Nanobody design against a bacterial DUF721 domain-containing protein

Target sequence: MKSKRKKTKGFDSLSDILPNVINTFRHSPDEKLLQVFEIWNQAVGESVSQNAQPSAFKGRLLLVEVNSSVWMHQLQFLKEDIIRKINETMEEEVVEDIKFKIGTP

Starting nanobody, numbered sequentially along the chain: QVQLVESGGGSVQPGGSLRLSCVVSGYTSSVIKTGWFRQVPGKGLEWVSGIRRSDGATYYADSVKGRFTISQDNAKNTVYLQMNSLKPEDTAMYYCAAAALPPGTGGLVIYWGKGTQVTVSS

Here is the predicted structure of the unmutated complex.
Amino acid sequence: MKSKRKKTKGFDSLSDILPNVINTFRHSPDEKLLQVFEIWNQAVGESVSQNAQPSAFKGRLLLVEVNSSVWMHQLQFLKEDIIRKINETMEEEVVEDIKFKIGTP
Amino acid sequence: QVQLVESGGGSVQPGGSLRLSCVVSGYTSSVIKTGWFRQVPGKGLEWVSGIRRSDGATYYADSVKGRFTISQDNAKNTVYLQMNSLKPEDTAMYYCAAAALPPGTGGLVIYWGKGTQVTVSS
Repeated sequence: MKSKRKKTKGFDSLSDILPNVINTFRHSPDEKLLQVFEIWNQAVGESVSQNAQPSAFKGRLLLVEVNSSVWMHQLQFLKEDIIRKINETMEEEVVEDIKFKIGTP
Repeated sequence: QVQLVESGGGSVQPGGSLRLSCVVSGYTSSVIKTGWFRQVPGKGLEWVSGIRRSDGATYYADSVKGRFTISQDNAKNTVYLQMNSLKPEDTAMYYCAAAALPPGTGGLVIYWGKGTQVTVSS
């Protein structure tokens, strides 16, 4: 993004630096995945979390590894509700869609 | 806390139609979505369709799109699955399921019905 900065009088260097560092850190793909991982059990419950785990982000697509086709089908049933719960807990639209794939969680 | 009772299964010829019903009772205010799964003999459980209680949004597996229609009557706590153009591959035990957020659990819980058999054969 091009920044057209006016000359800033009374610039608070720490205030300006901290928000930029925080925003950069918060938008890191690894940081978002860790944050989602931390709330995963709360969002889906213990039983589901033992059989399905977030594995990566591809943009706003959350990849979730699931250990069986039975669990995959149950999670397809819940997909939109899981997205809502994650985004509400994160207070940000972090996930737009989820793709489930069979794998070892 | 939530009970589901399916009905409307039976035997039909290919190309036929059936309507399944699922009556949801108990702590129904915790239910956010109701749907259908099926289990084909020798295969695992397969999601078929879902409907969100609050706004009536509908969802379908690709294998049934255009042939099956899910609907709800919230005044009767009943969900329906209209199955048209039935194929032998649709032969399965069909289960009604409800997704709920019961107080104090912090997570989604699925309640299951007993199932109703659908058989499509000539």

All structures and binding outcomes here are computational predictions, and none has been measured.

The first variant changes binder Lys33 to Ala in CDR1 and Ile110 to Glu in CDR3. Lys33 forms salt bridges with target Glu80 and Asp81 and hydrogen-bonds to the Phe77 backbone, while Ile110 rests on target Gln74 and Leu78. Relative to the starting parent, the pair is likely very detrimental to binding. No reliable pose emerges, plausibly because a complementary charge disappears and an acid lands beside a leucine.

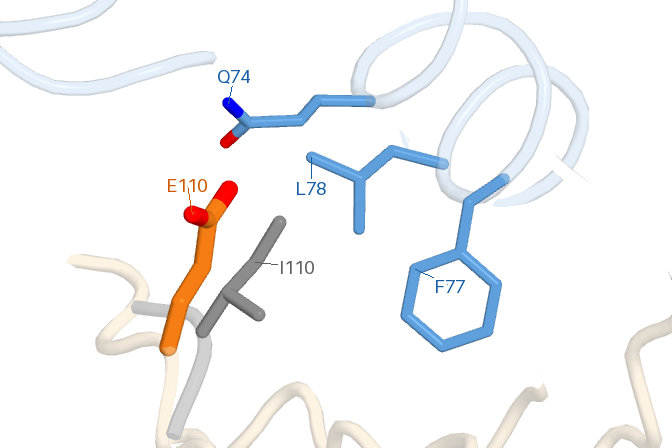
Ile110 to Glu near target Gln74, Phe77 and Leu78, with the old side chain gray, the new one orange and the target blue. These views use one predicted model apiece and draw its polar contacts as dashes; the discussion ignores those that don't recur across predictions.

Next come Arg52 to Phe in CDR2, Gly106 to Ser and Gly107 to Val. Arg52 lies against the like-charged target Arg84, and the glycines graze target Gln42 and Gly45. The replacements seem to diminish predicted affinity sharply. The pose is uncertain, and any relief of repulsion may be outweighed by a less flexible CDR3.

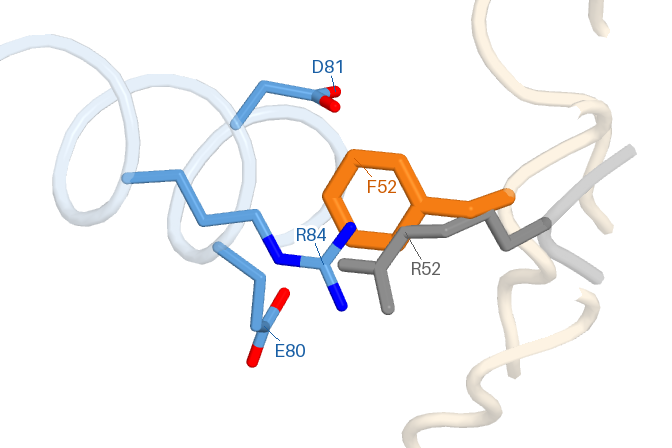
Arg52 to Phe near target Glu80, Asp81 and Arg84.

Thr28 to Ile in CDR1 and Pro102 to Leu in CDR3 alter residues with no steady target contact. The computed result is a gain in binding, and this variant becomes the parent. Neither new residue settles on the target, but binder Leu108 now reaches target Asp81. The effect may be indirect, through loop shape.

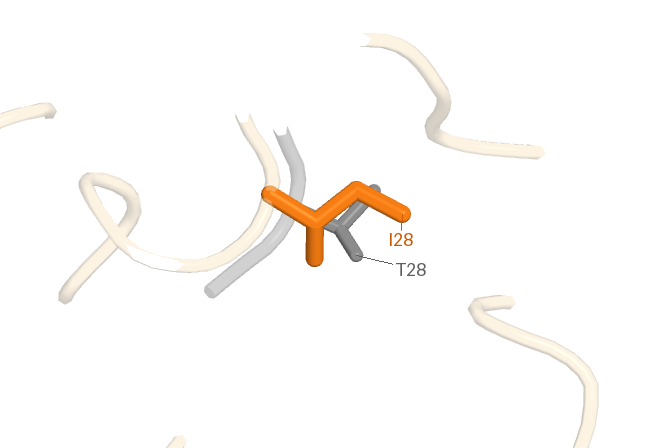
Thr28 to Ile, with no target residue close enough to draw.

Thr105 to Arg, Gly106 to Leu and Leu108 to Gly all fall in CDR3. Thr105 brushes target Gln42, Gly106 has no steady partner, and Leu108 meets target Leu78 and Asp81 while its backbone hydrogen-bonds to Val44. This binder is predicted to engage far less tightly than the parent. Its placement is unresolved, and losing the leucine's hydrophobic surface is one likely cause.

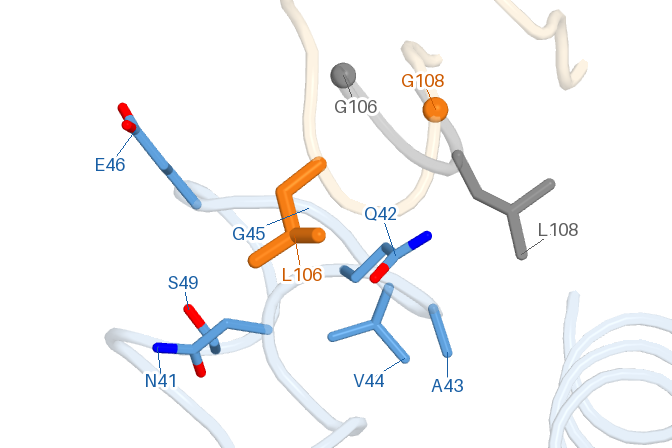
Leu108 to Gly and Gly106 to Leu near target Asn41 through Glu46.

Another variant combines Tyr59 to Ala in CDR2, Gly107 to Leu and Ile110 to Val. Tyr59 leans on target Glu80, Gly107 skims target Gln42 through Gly45, and Ile110 covers target Gln74, Phe77 and Leu78. The predicted outcome is a steep decline, with no dependable pose. The smaller side chains may leave gaps, while the leucine may crowd the loop.

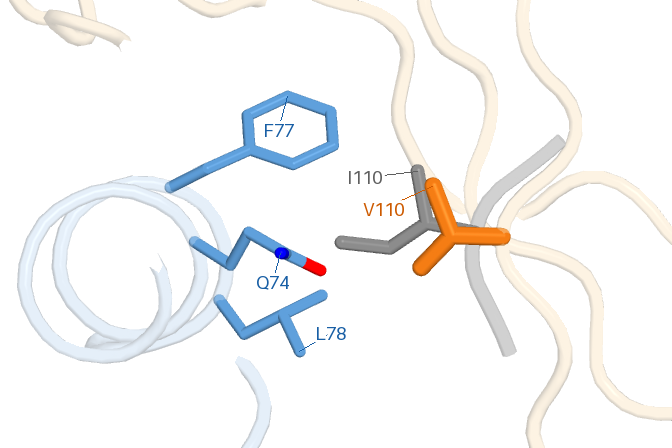
Ile110 to Val near target Gln74, Phe77 and Leu78.

Ala99 to Gly, Gly107 to Ser and Leu108 to Phe are tried together. Ala99 sits against target Phe77, Gly107 skims the stretch around target Val44, and Leu108 meets target Val44, Leu78 and Asp81. The set is likely beneficial for binding and is carried forward. Gly99 and Ser107 touch only lightly, whereas Phe108 packs against target Val44, Leu78, Asp81 and Ile82, although the backbone hydrogen bond is gone. Binder Arg52 and Asp55 gain salt bridges to target Asp81 and Arg84, respectively. The ring probably fills this largely hydrophobic patch better, though its contribution is not isolated.

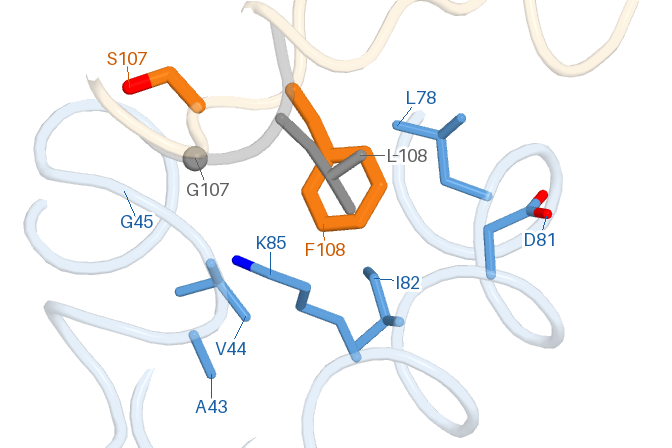
Leu108 to Phe and Gly107 to Ser near target Val44, Leu78, Asp81 and Ile82.

Ala98 to Lys and Ile110 to Asn replace a residue that grazes target Phe77 and one that covers target Gln74, Phe77 and Leu78. They seem to reduce computed affinity greatly, leaving no trustworthy pose. Charged and polar groups probably suit this greasy surface poorly.

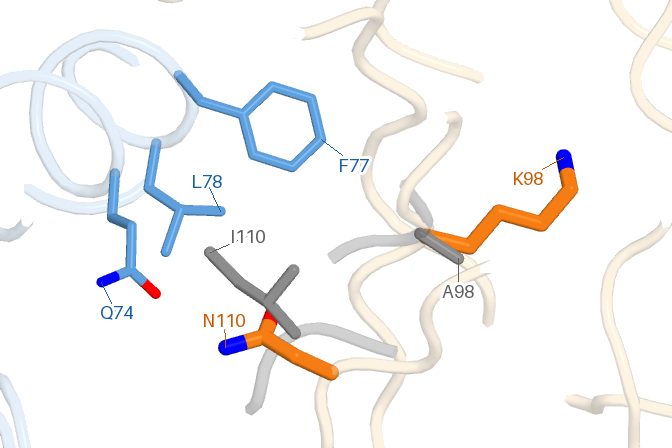
Ile110 to Asn and Ala98 to Lys near target Gln74, Phe77 and Leu78.

Gly35 to Arg in CDR1 is paired with Gly99 to Asn. Both glycines lightly touch target Phe77, and Gly99 also grazes Leu78. Modelled binding shows a large loss relative to the parent. No clear pose results, perhaps because the glycines leave room that the target's ring needs.

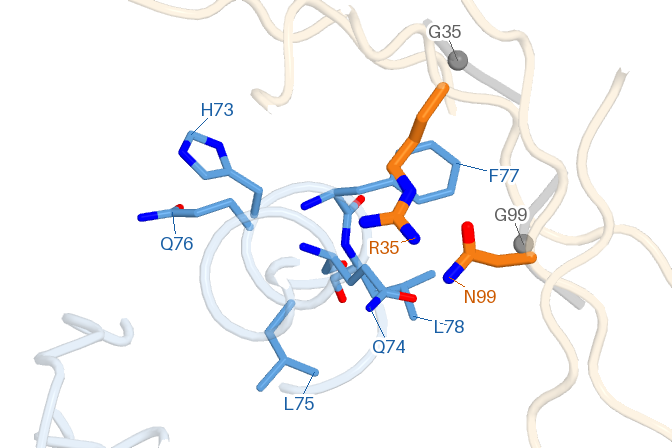
Gly35 to Arg and Gly99 to Asn near target His73 through Leu78.

Gly106 to Asn and Ile110 to His affect a glycine skimming target Gln42 through Gly45 and Lys85, and the isoleucine over target Gln74, Phe77 and Leu78. This binder is expected to hold the target much less tightly than the parent. It has no convincing pose, and histidine may match the isoleucine's site in neither shape nor polarity.

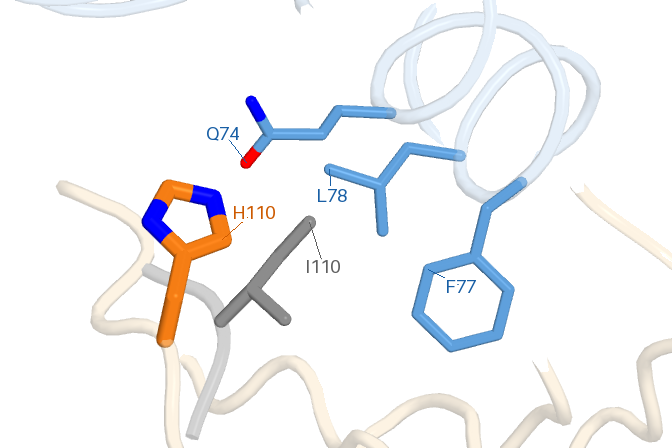
Ile110 to His near target Gln74, Phe77 and Leu78.

Arg53 to Pro in CDR2 comes with Ser107 to Gly, which restores the starting residue. Arg53 has no steady contact, and Ser107 brushes target Val44, Gly45 and Glu46. The predicted outcome is an improvement, and this becomes the parent. Pro53 stays off the target and Gly107 still touches lightly, but the backbone hydrogen bond between binder position 108 and target Val44 returns. Glycine may let the loop align for that bond, though proline could also help by stiffening CDR2.

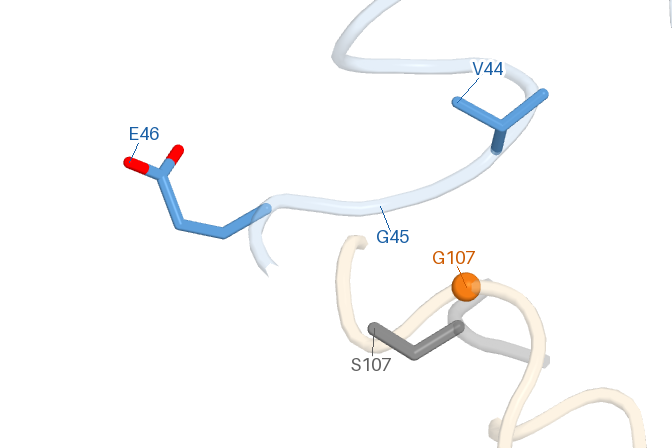
Ser107 to Gly near target Val44, Gly45 and Glu46.

Gly99 to Asn is now paired with Gly106 to Tyr. Gly99 grazes target Phe77 and Leu78, and Gly106 grazes target Gly45. The pair is likely very harmful to binding. Asn99 packs against the same residues and hydrogen-bonds to target Asp81, and Tyr106 meets target Gln42, but the pose shifts. Binder Arg52 loses its salt bridge to Asp81, Ala97 leaves target Phe77 and Phe108 leaves target Lys85. The new contacts apparently come at the expense of established ones.

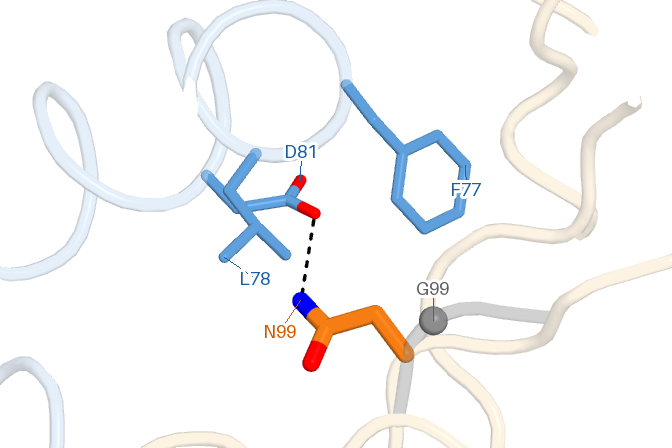
Gly99 to Asn near target Phe77, Leu78 and Asp81.

Ala97 to Pro and Leu101 to Tyr change CDR3 residues that rest on target Phe77 and brush target Lys85, respectively. They seem to weaken predicted affinity substantially. Pro97 keeps its contact, while Tyr101 lies against Lys85 and hydrogen-bonds to the target Ala43 backbone. Hydrogen bonds also appear elsewhere, but binder Phe37 loses target Gln74, Glu46 loses target His73, and Trp47 loses its backbone bond to His73. The disturbed framework may matter, though the contacts do not fully explain the loss.

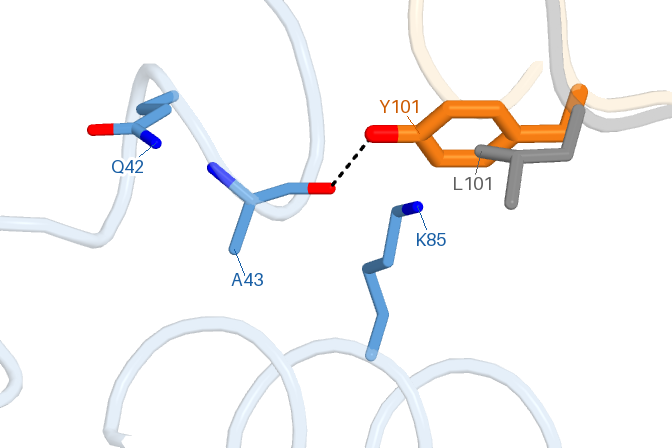
Leu101 to Tyr near target Gln42, Ala43 and Lys85.

Lys33 to Arg, Phe108 to Met and Ile110 to Phe alter the lysine bridging target Glu80 and Asp81 and the hydrophobic residues flanking target Leu78. The computed result is a major loss against the parent, without a reliable pose. Charge and hydrophobicity are preserved, which suggests that shape matters too.

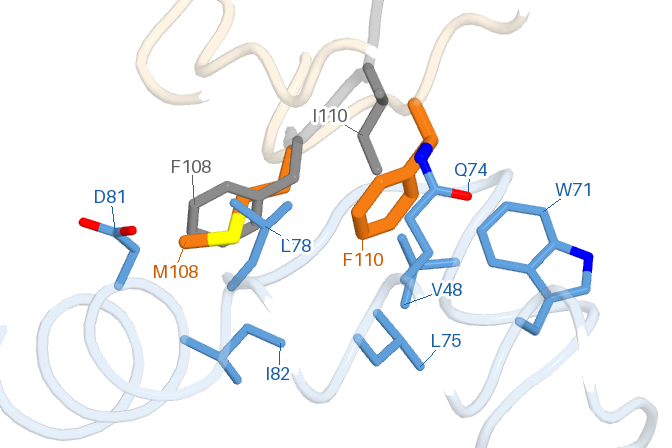
Phe108 to Met and Ile110 to Phe near target Val48, Gln74, Leu78 and Ile82.

Gly106 to Leu and Gly107 to Asn replace glycines that skim target Val44 and Gly45. The binder is predicted to attach far more weakly than the parent, and its position is uncertain. The loop may need glycine's backbone freedom to present Phe108.

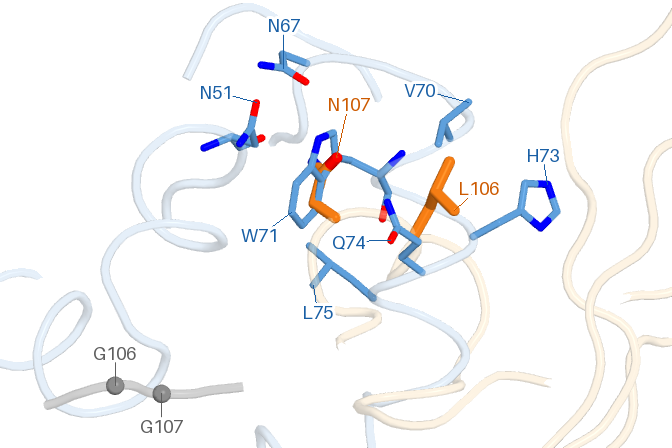
Gly107 to Asn and Gly106 to Leu with target Val70, Trp71, His73 and Gln74.

Ala98 to Leu and Gly99 to Leu enlarge residues in light contact with target Phe77 and, for Gly99, Leu78. The expected outcome is a sharp decline, with no settled pose. Since hydrophobic replacements fare poorly here just as polar ones do, lack of space is a likely explanation.

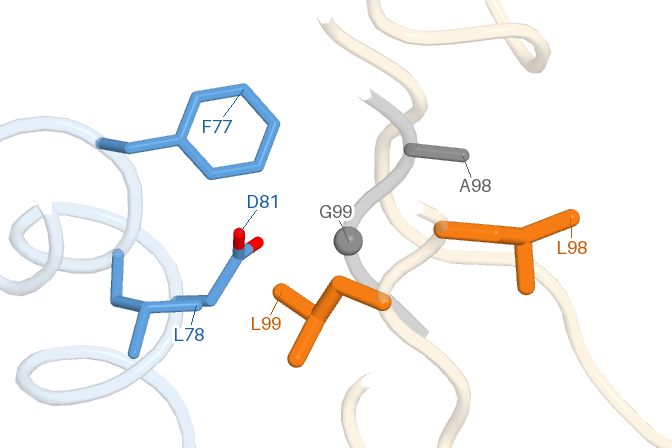
Gly99 to Leu and Ala98 to Leu near target Phe77, Leu78 and Asp81.

Tyr59 to Leu removes the ring on target Glu80, and Phe108 to Ile removes the one against target Val44, Leu78, Asp81, Ile82 and Lys85. Together they are likely very unfavorable for binding. No credible pose forms, possibly because smaller, branched side chains cannot cover the same surfaces.

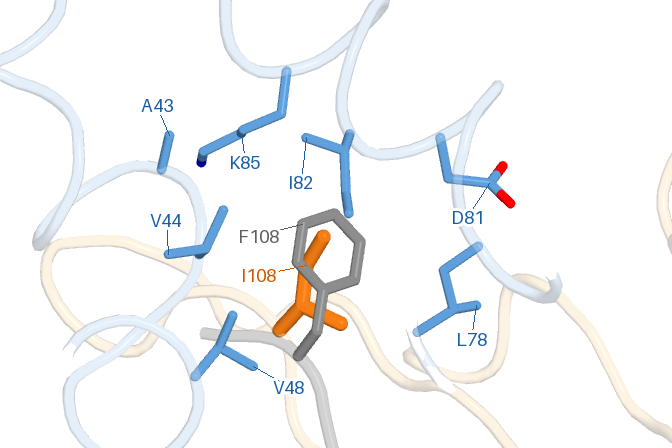
Phe108 to Ile near target Val44, Leu78, Asp81, Ile82 and Lys85.

Lys33 to Ser and Phe108 to Tyr change the partner of target Glu80 and Asp81 and the ring between target Val44 and Leu78. They seem to lower modelled affinity severely, leaving the pose unresolved. Serine cannot form the salt bridges, and tyrosine may bury a hydroxyl among nonpolar groups.

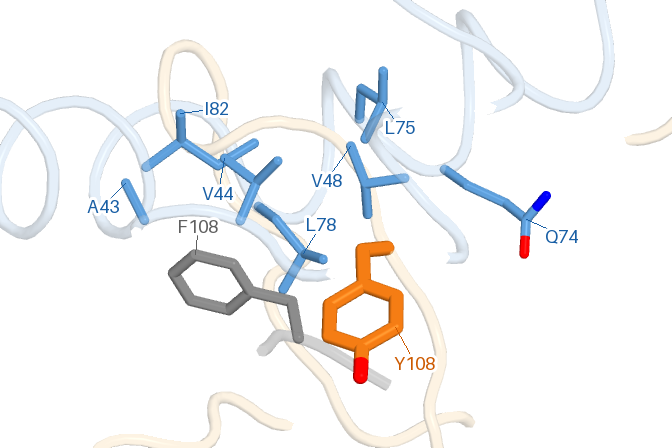
Phe108 to Tyr near target Val44, Val48, Leu78 and Ile82.

Lys33 to Tyr, Thr34 to Ile and Gly99 to Leu all affect residues touching target Phe77, with Lys33 also bridging Glu80 and Asp81. Predicted binding falls far below the parent's. There is no dependable pose, and lost charge and crowding may both contribute.

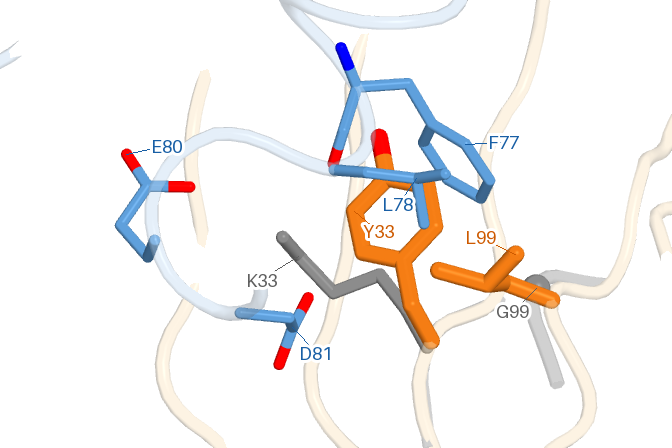
Lys33 to Tyr and Gly99 to Leu near target Phe77, Leu78, Glu80 and Asp81.

The best design overall carries Thr28 to Ile, Arg53 to Pro, Ala99 to Gly, Pro102 to Leu and Leu108 to Phe. It is predicted to bind far better than the start, with a confidently modelled interface.

Final sequence: QVQLVESGGGSVQPGGSLRLSCVVSGYISSVIKTGWFRQVPGKGLEWVSGIRPSDGATYYADSVKGRFTISQDNAKNTVYLQMNSLKPEDTAMYYCAAGALLPGTGGFVIYWGKGTQVTVSS

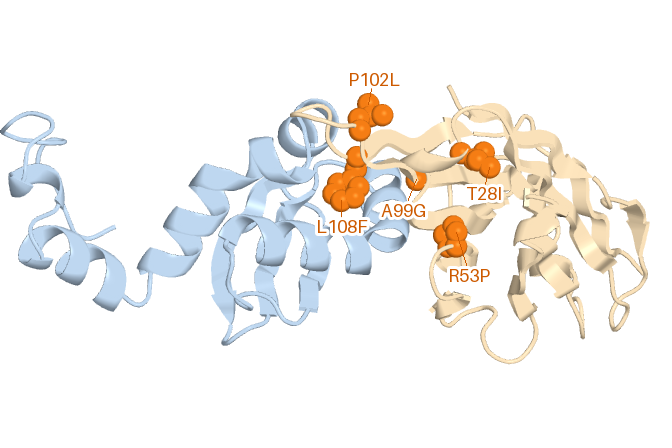
The final complex, with the target pale blue, the binder pale orange and side chains that differ from the start as orange spheres.

Replacements always come in groups, so preferences at single positions are inferences. The predictions favor a binder that wraps the target helix from Val70 to Lys85. Framework Phe37, Leu45, Glu46, Trp47 and Trp112 cover its Val70 to Phe77 stretch. Binder Lys33 and Arg52 supply positive charge for the target's Glu80 and Asp81 patch, with Tyr59 resting on Glu80. In CDR3, the predictions favor Phe108 against target Val44, Leu78 and Ile82, and Ile110 over target Gln74, Phe77 and Leu78.

They also favor small residues at binder positions 35 and 97 to 99, beside target Phe77, and glycines at 106 and 107. They disfavor bulk at those positions, polar residues at 110, and even conservative swaps of Lys33, Phe108 or Ile110.